# Tuning a minibinder against an archease domain-containing protein

A phenylalanine stands among acidic side chains on one helical face of the target, an archease domain-containing protein. That face, with a neighbouring strand and loop, forms the site for a 65-residue minibinder. All structures and binding effects described here are computed predictions rather than measurements.

Target sequence: MGGDTGDGGQGRQPGECGHRAVPHPGDIRIEAWAACREHCLAEAVLAMVECFADVSRVRPTAVDRVRLPEASDDDLLAALLDEVIFRLEEYGRVPVDVEADEADGGLDVRLAVTGLADVEITGAIPTAVAWNTLRIGPDPYGWSCAVRVDA

Starting binder sequence: MRVKARVRRVGNLVAVRVEGRTYYIKLPEEDLEKLFAGRVDSLEVSSPVKSEEDAERVLLEVIRR

Each mutant makes one change to the template, meaning the best design so far, and is compared with it. Changes always refer to the binder, and the starting sequence serves as the first template.

## Mutant 1: R8K

R8, on the binder's first strand, forms a salt bridge with target D82. With lysine in its place, predicted affinity is higher, and this mutant becomes the template.

K8 keeps the salt bridge and also packs against D82, so the shorter side chain may fit this acid more closely. Elsewhere, binder R9 lets go of target W131, and binder L13 trades target D75 for P69, so the gain may not be purely local.

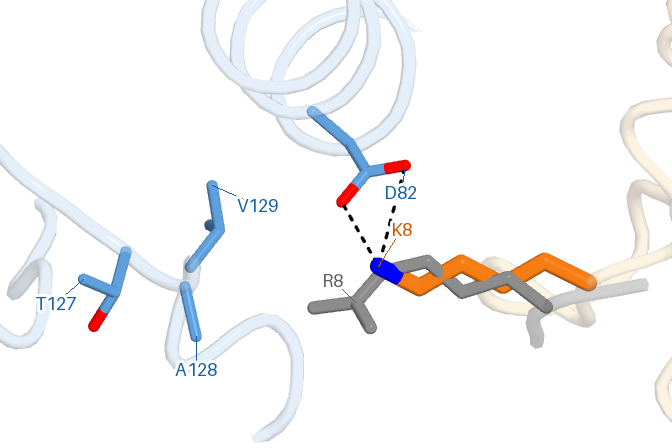
R8K is shown with the old side chain in gray, the new one in orange, and target D82, T127, A128 and V129 in blue. These views use one predicted model apiece and draw its polar contacts as dashes; some don't hold up in repeat predictions, and the text doesn't count them.

## Mutant 2: K8G

Glycine replaces K8, which lies against target D82 and pairs with its charge. The mutant underperforms in silico, and the template keeps K8.

G8 makes no lasting contact with the target. Binder R9 returns to target W131 and binder L13 shifts from target P69 back to D75, but these contacts apparently cannot make up for leaving D82 without the lysine.

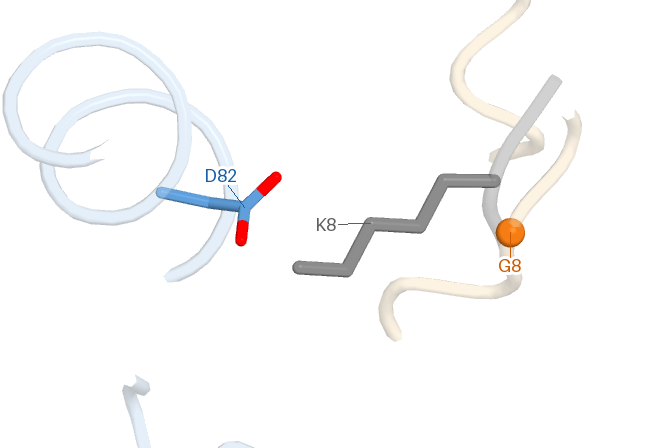
The K8G change appears beside target D82.

## Mutant 3: Y24F

Y24, on the third strand, rests on target L68, P69, A79 and E83, and forms hydrogen bonds to E83 and the backbone of A79. Changing it to phenylalanine is expected to enhance affinity, so the template now carries R8K/Y24F.

F24 keeps the same packing without the hydrogen bonds. The ring is probably what this largely nonpolar patch needs. A hydroxyl must shed water to enter an interface, and its new bonds do not always repay that cost.

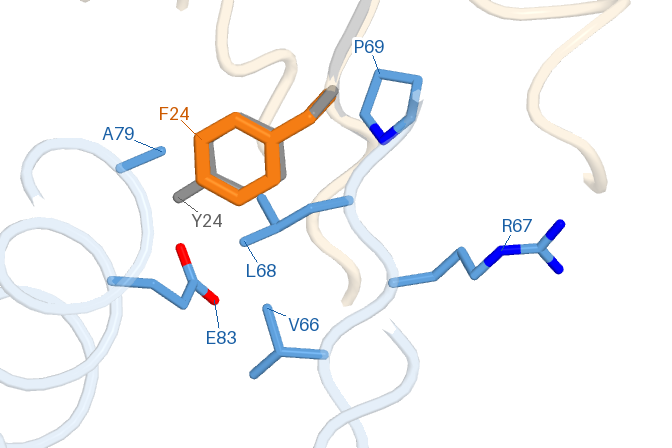
Y24F is drawn with target V66, R67, L68, P69, A79 and E83.

## Mutant 4: K8R

K8, packed and paired with target D82, reverts to arginine, now in the presence of F24. Predicted affinity is about the same, and K8 stays.

R8 holds the salt bridge without the packing, while binder R9 regains contact with target W131. Lysine's earlier advantage does not reappear, and the contacts do not clearly say why. Taken with the glycine result, this suggests that a positive side chain matters more here than which one it is.

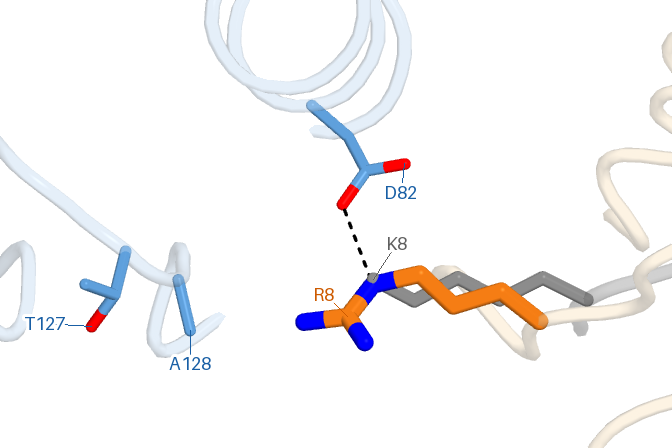
K8R is shown near target D82, T127 and A128.

## Mutant 5: R21T

R21 lies on the third strand and has no persistent target partner. With threonine there, the binder is about as likely to bind, by the model, and the template is unchanged.

T21 does not engage the target either, which probably explains why the charge can be removed without consequence.

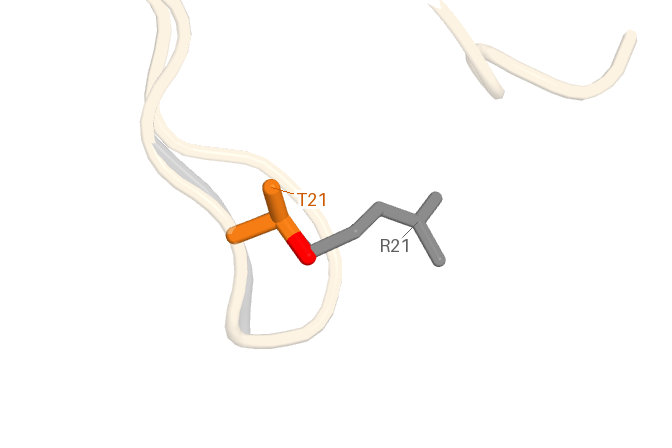
R21T is shown with no target residue close enough to draw.

## Mutant 6: E52I

Isoleucine replaces E52, a residue of the binder's second helix that only grazes target R67. The mutant performs like the template in silico and is not adopted.

I52 has no stable contact with the target. Although glutamate and arginine carry opposite charges, this pair seems too loosely associated to contribute much.

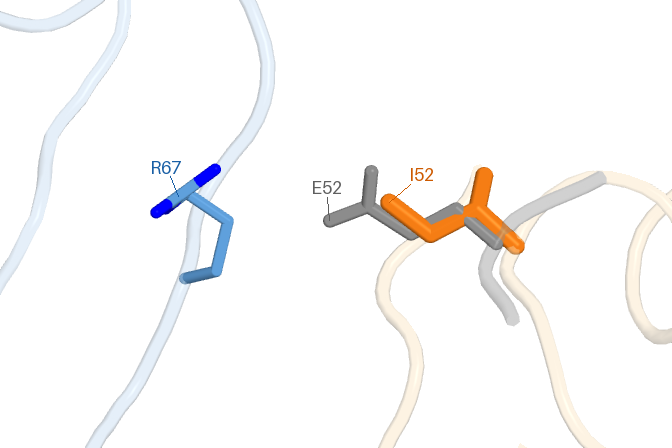
The E52I change is drawn with target R67.

## Mutant 7: G20Y

G20, in the loop before the third strand, just brushes target Y91. A change to tyrosine leaves predicted affinity essentially level, so the glycine remains.

Y20 does pack against Y91. A ring contact at the rim may bury too little to matter, or its benefit may be offset by the loss of glycine's backbone freedom.

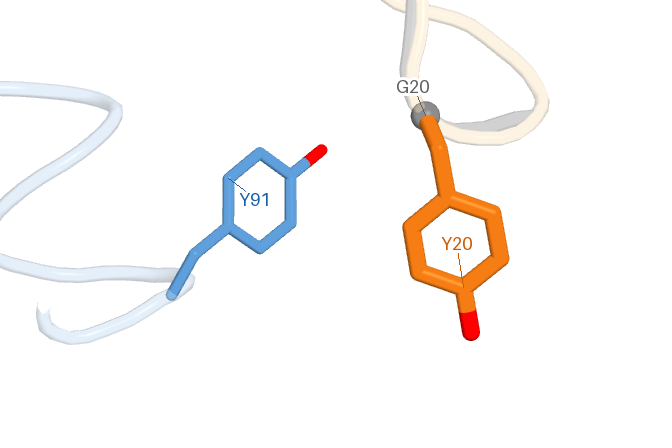
G20Y appears next to target Y91.

## Mutant 8: R17T

R17 reaches from the second strand to form salt bridges with target D82 and E83 while lying against F86. With threonine instead, predicted affinity is far lower, and the template retains R17.

T17 still touches F86 but bridges to neither acid, and binder R6 also loses its salt bridge with target E90. A short, neutral side chain presumably leaves the acidic centre of the site poorly compensated.

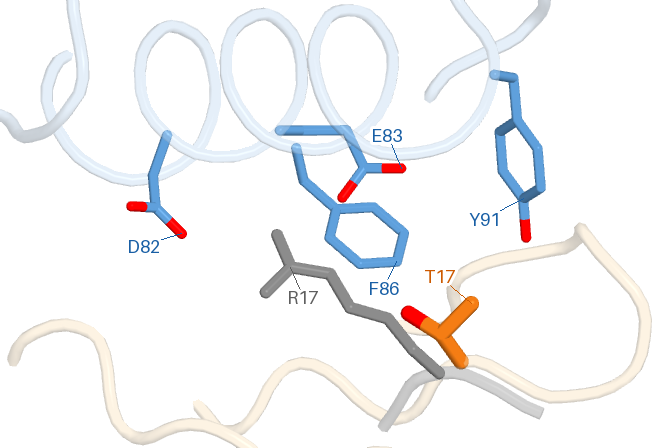
R17T is shown facing target D82, E83, F86 and Y91.

## Mutant 9: R6M

Methionine takes the place of R6, the first-strand residue that pairs with target E90. The change is expected to have little effect on affinity and is not carried forward.

M6 gives up the salt bridge and settles against target F86. The nonpolar contact may replace what is lost, or the bridge may be worth little, as is common for charge pairs exposed to water.

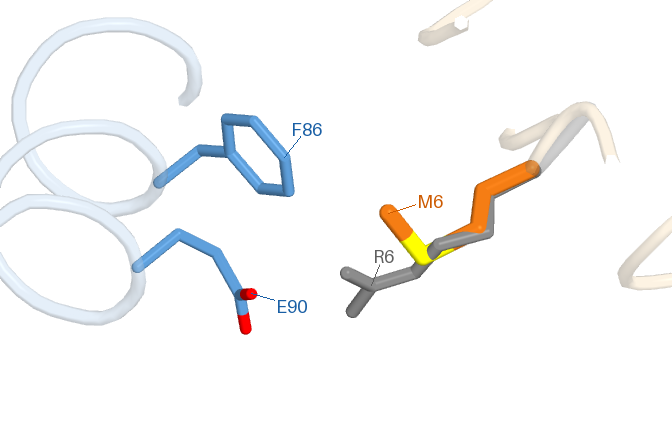
R6M is drawn alongside target F86 and E90.

## Mutant 10: R6K

The same R6, bridged to target E90, now becomes lysine. In silico the mutant roughly matches the template, which keeps its arginine.

K6 preserves the salt bridge. Since arginine, lysine and methionine all fare alike, this position appears to accept long, flexible side chains with or without a charge.

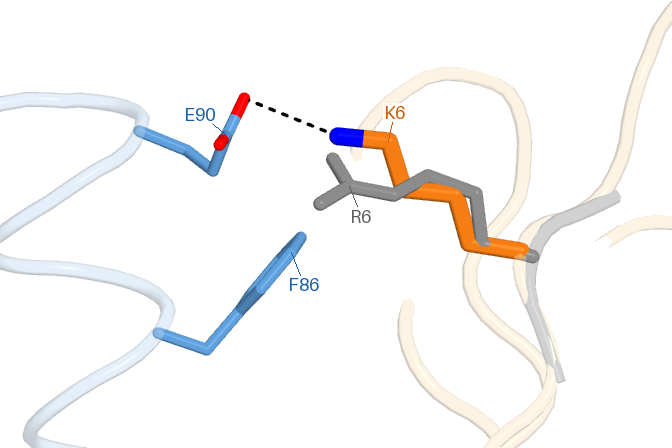
Target F86 and E90 accompany the R6K change.

## Mutant 11: K26R

K26, on the third strand, skims the target loop at P69, E70 and A71. Substituting arginine makes no appreciable difference to predicted affinity, and K26 is retained.

R26 packs against E70 and donates a hydrogen bond to its backbone. Holding a flexible side chain still has a cost, which may cancel the value of these contacts.

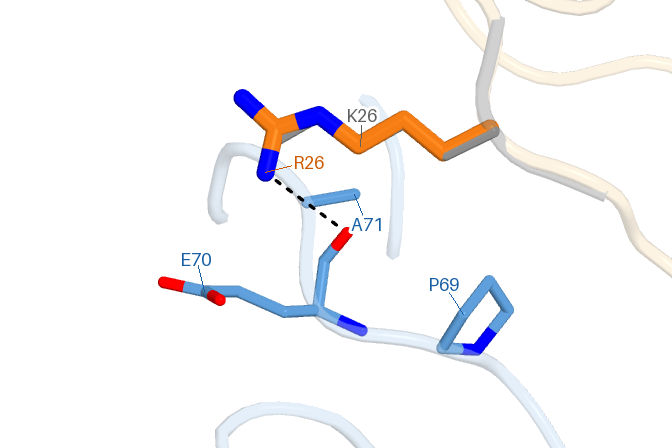
K26R is shown by target P69, E70 and A71.

## Mutant 12: N12R

N12 sits in the loop between the first and second strands and makes a backbone hydrogen bond with target D75. The arginine mutant is neither more nor less likely to bind, by the model, so the template stands.

R12 makes the same bond. A main-chain interaction can survive a change of side chain, which is the likely reason for this tolerance.

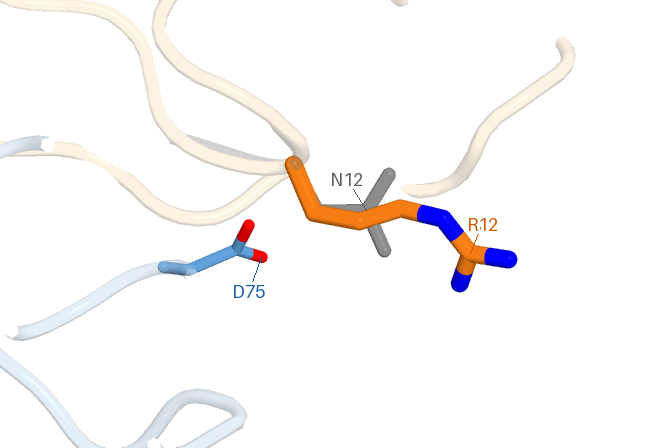
The N12R change appears with target D75.

## Mutant 13: L13E

Glutamate replaces L13, which extends from the second strand onto target P69 and A71. The mutant is far less likely to bind, by the model, and L13 stays.

The binder adopts a different pose, with E13 against target V63 and salt-bridged to R65. The nonpolar loop patch probably cannot accommodate a carboxylate, especially so near the target's own acids. The new salt bridge belongs to another arrangement, so it should not be read as an addition to the original interface.

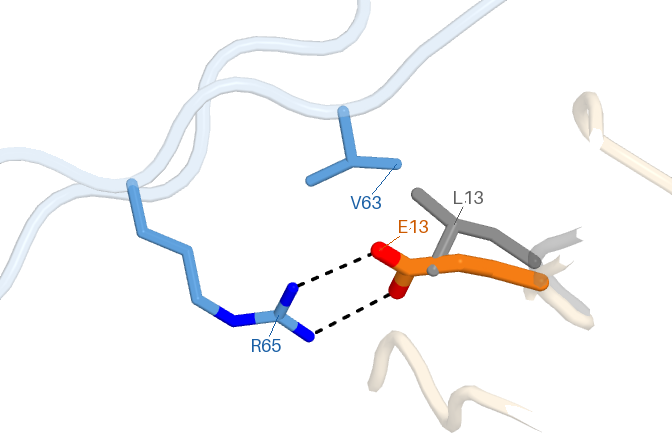
L13E is shown with target V63 and R65, with the old binder laid onto the new pose.

## Mutant 14: G11Q

G11, in the same loop as N12, makes only glancing contact with target D75. Glutamine here leaves expected affinity much as it was and is not taken up.

Q11 packs against target D75 and A78. Binder N12 exchanges its backbone bond to D75 for a different hydrogen bond and packing on that residue, while binder L13 loses target P69. These gains and losses may simply balance.

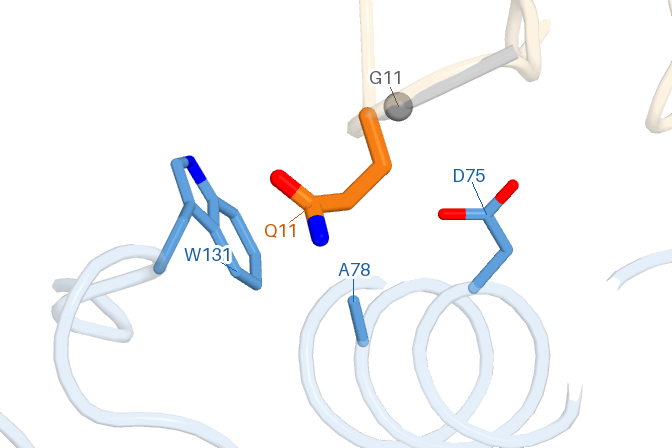
G11Q is drawn with target D75, A78 and W131.

## Mutant 15: R17Y

Tyrosine replaces R17, which bridges to target D82 and E83 and leans on F86. This change is expected to reduce affinity sharply, and the template is kept.

Y17 retains only the contact with F86. A large aromatic residue thus fares poorly, just as small threonine does, and this time the bridge from binder R6 survives. That points to arginine's pairing with the acids as the feature both replacements lack.

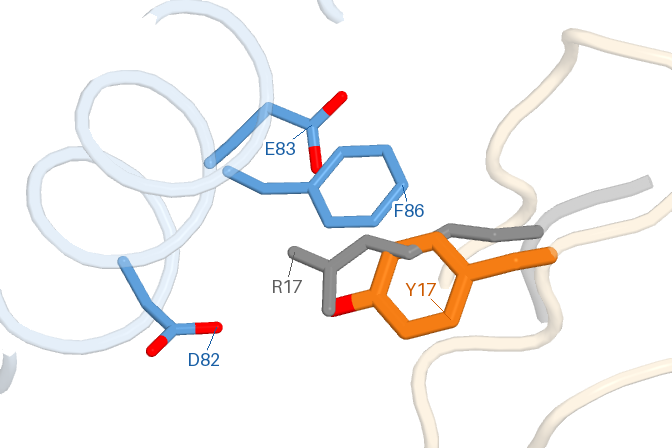
R17Y appears opposite target D82, E83 and F86.

## Mutant 16: T22H

T22, on the third strand, packs against target E83 and forms a hydrogen bond with it. The histidine mutant underperforms by a wide margin in silico, so T22 remains.

H22 hydrogen-bonds to target D82 and E83 and presses against D82 and F86. Binder R9 gains packing and a backbone bond with target W131, and binder R17 gains a bridge to target E89. However, binder R6 loses its bridge to target E90, and binder K8 and V10 stop packing against target D82 and A79, respectively. The larger ring plausibly crowds the centre and disturbs the fit of its neighbours.

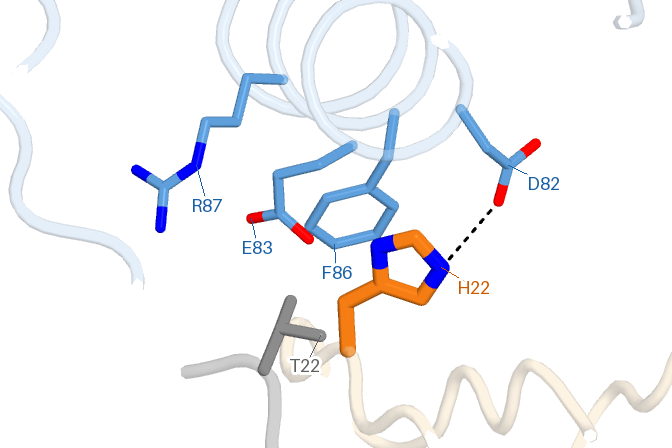
T22H is shown among target D82, E83, F86 and R87.

## The resulting design

The best design overall is R8K/Y24F, whose predicted affinity is far higher than that of the starting binder. Its interface is modelled with confidence.

Final binder sequence: MRVKARVKRVGNLVAVRVEGRTYFIKLPEEDLEKLFAGRVDSLEVSSPVKSEEDAERVLLEVIRR

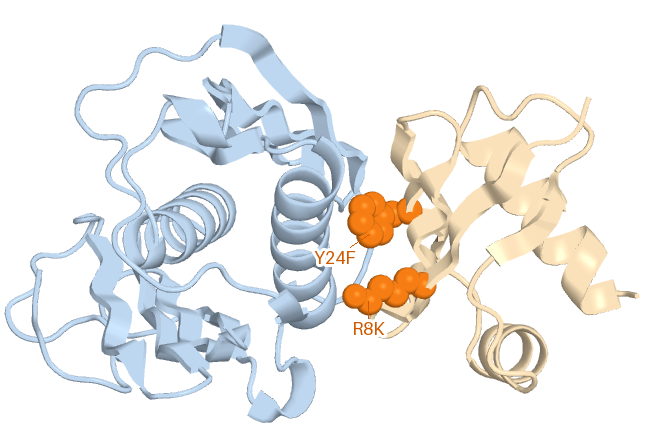
The whole final complex is shown with the target in pale blue, the binder in pale orange, and the R8K/Y24F side chains as orange spheres.

## What this target wants from a binder

At the acidic helix, the predictions favor positive charge. Binder position 17 does best with arginine, which spans target D82 and E83 and rests on F86. Position 8 suits lysine or arginine opposite target D82, and position 22 suits a compact threonine bonded to target E83.

Beside these charges, the predictions favor nonpolar side chains: leucine at binder position 13 against target P69 and A71, and phenylalanine over tyrosine at position 24 against target L68, P69 and A79. Binder V10 covers target A78 and A79, though no mutant tests its importance.

Binder positions 6, 11, 12, 20, 21, 26 and 52 tolerate the changes tried, with no predicted gain even where contacts are added. The changes to avoid, by the model, are removing the side chain at 8, placing an acid at 13, giving up the charge at 17, and introducing a bulky ring such as histidine at 22.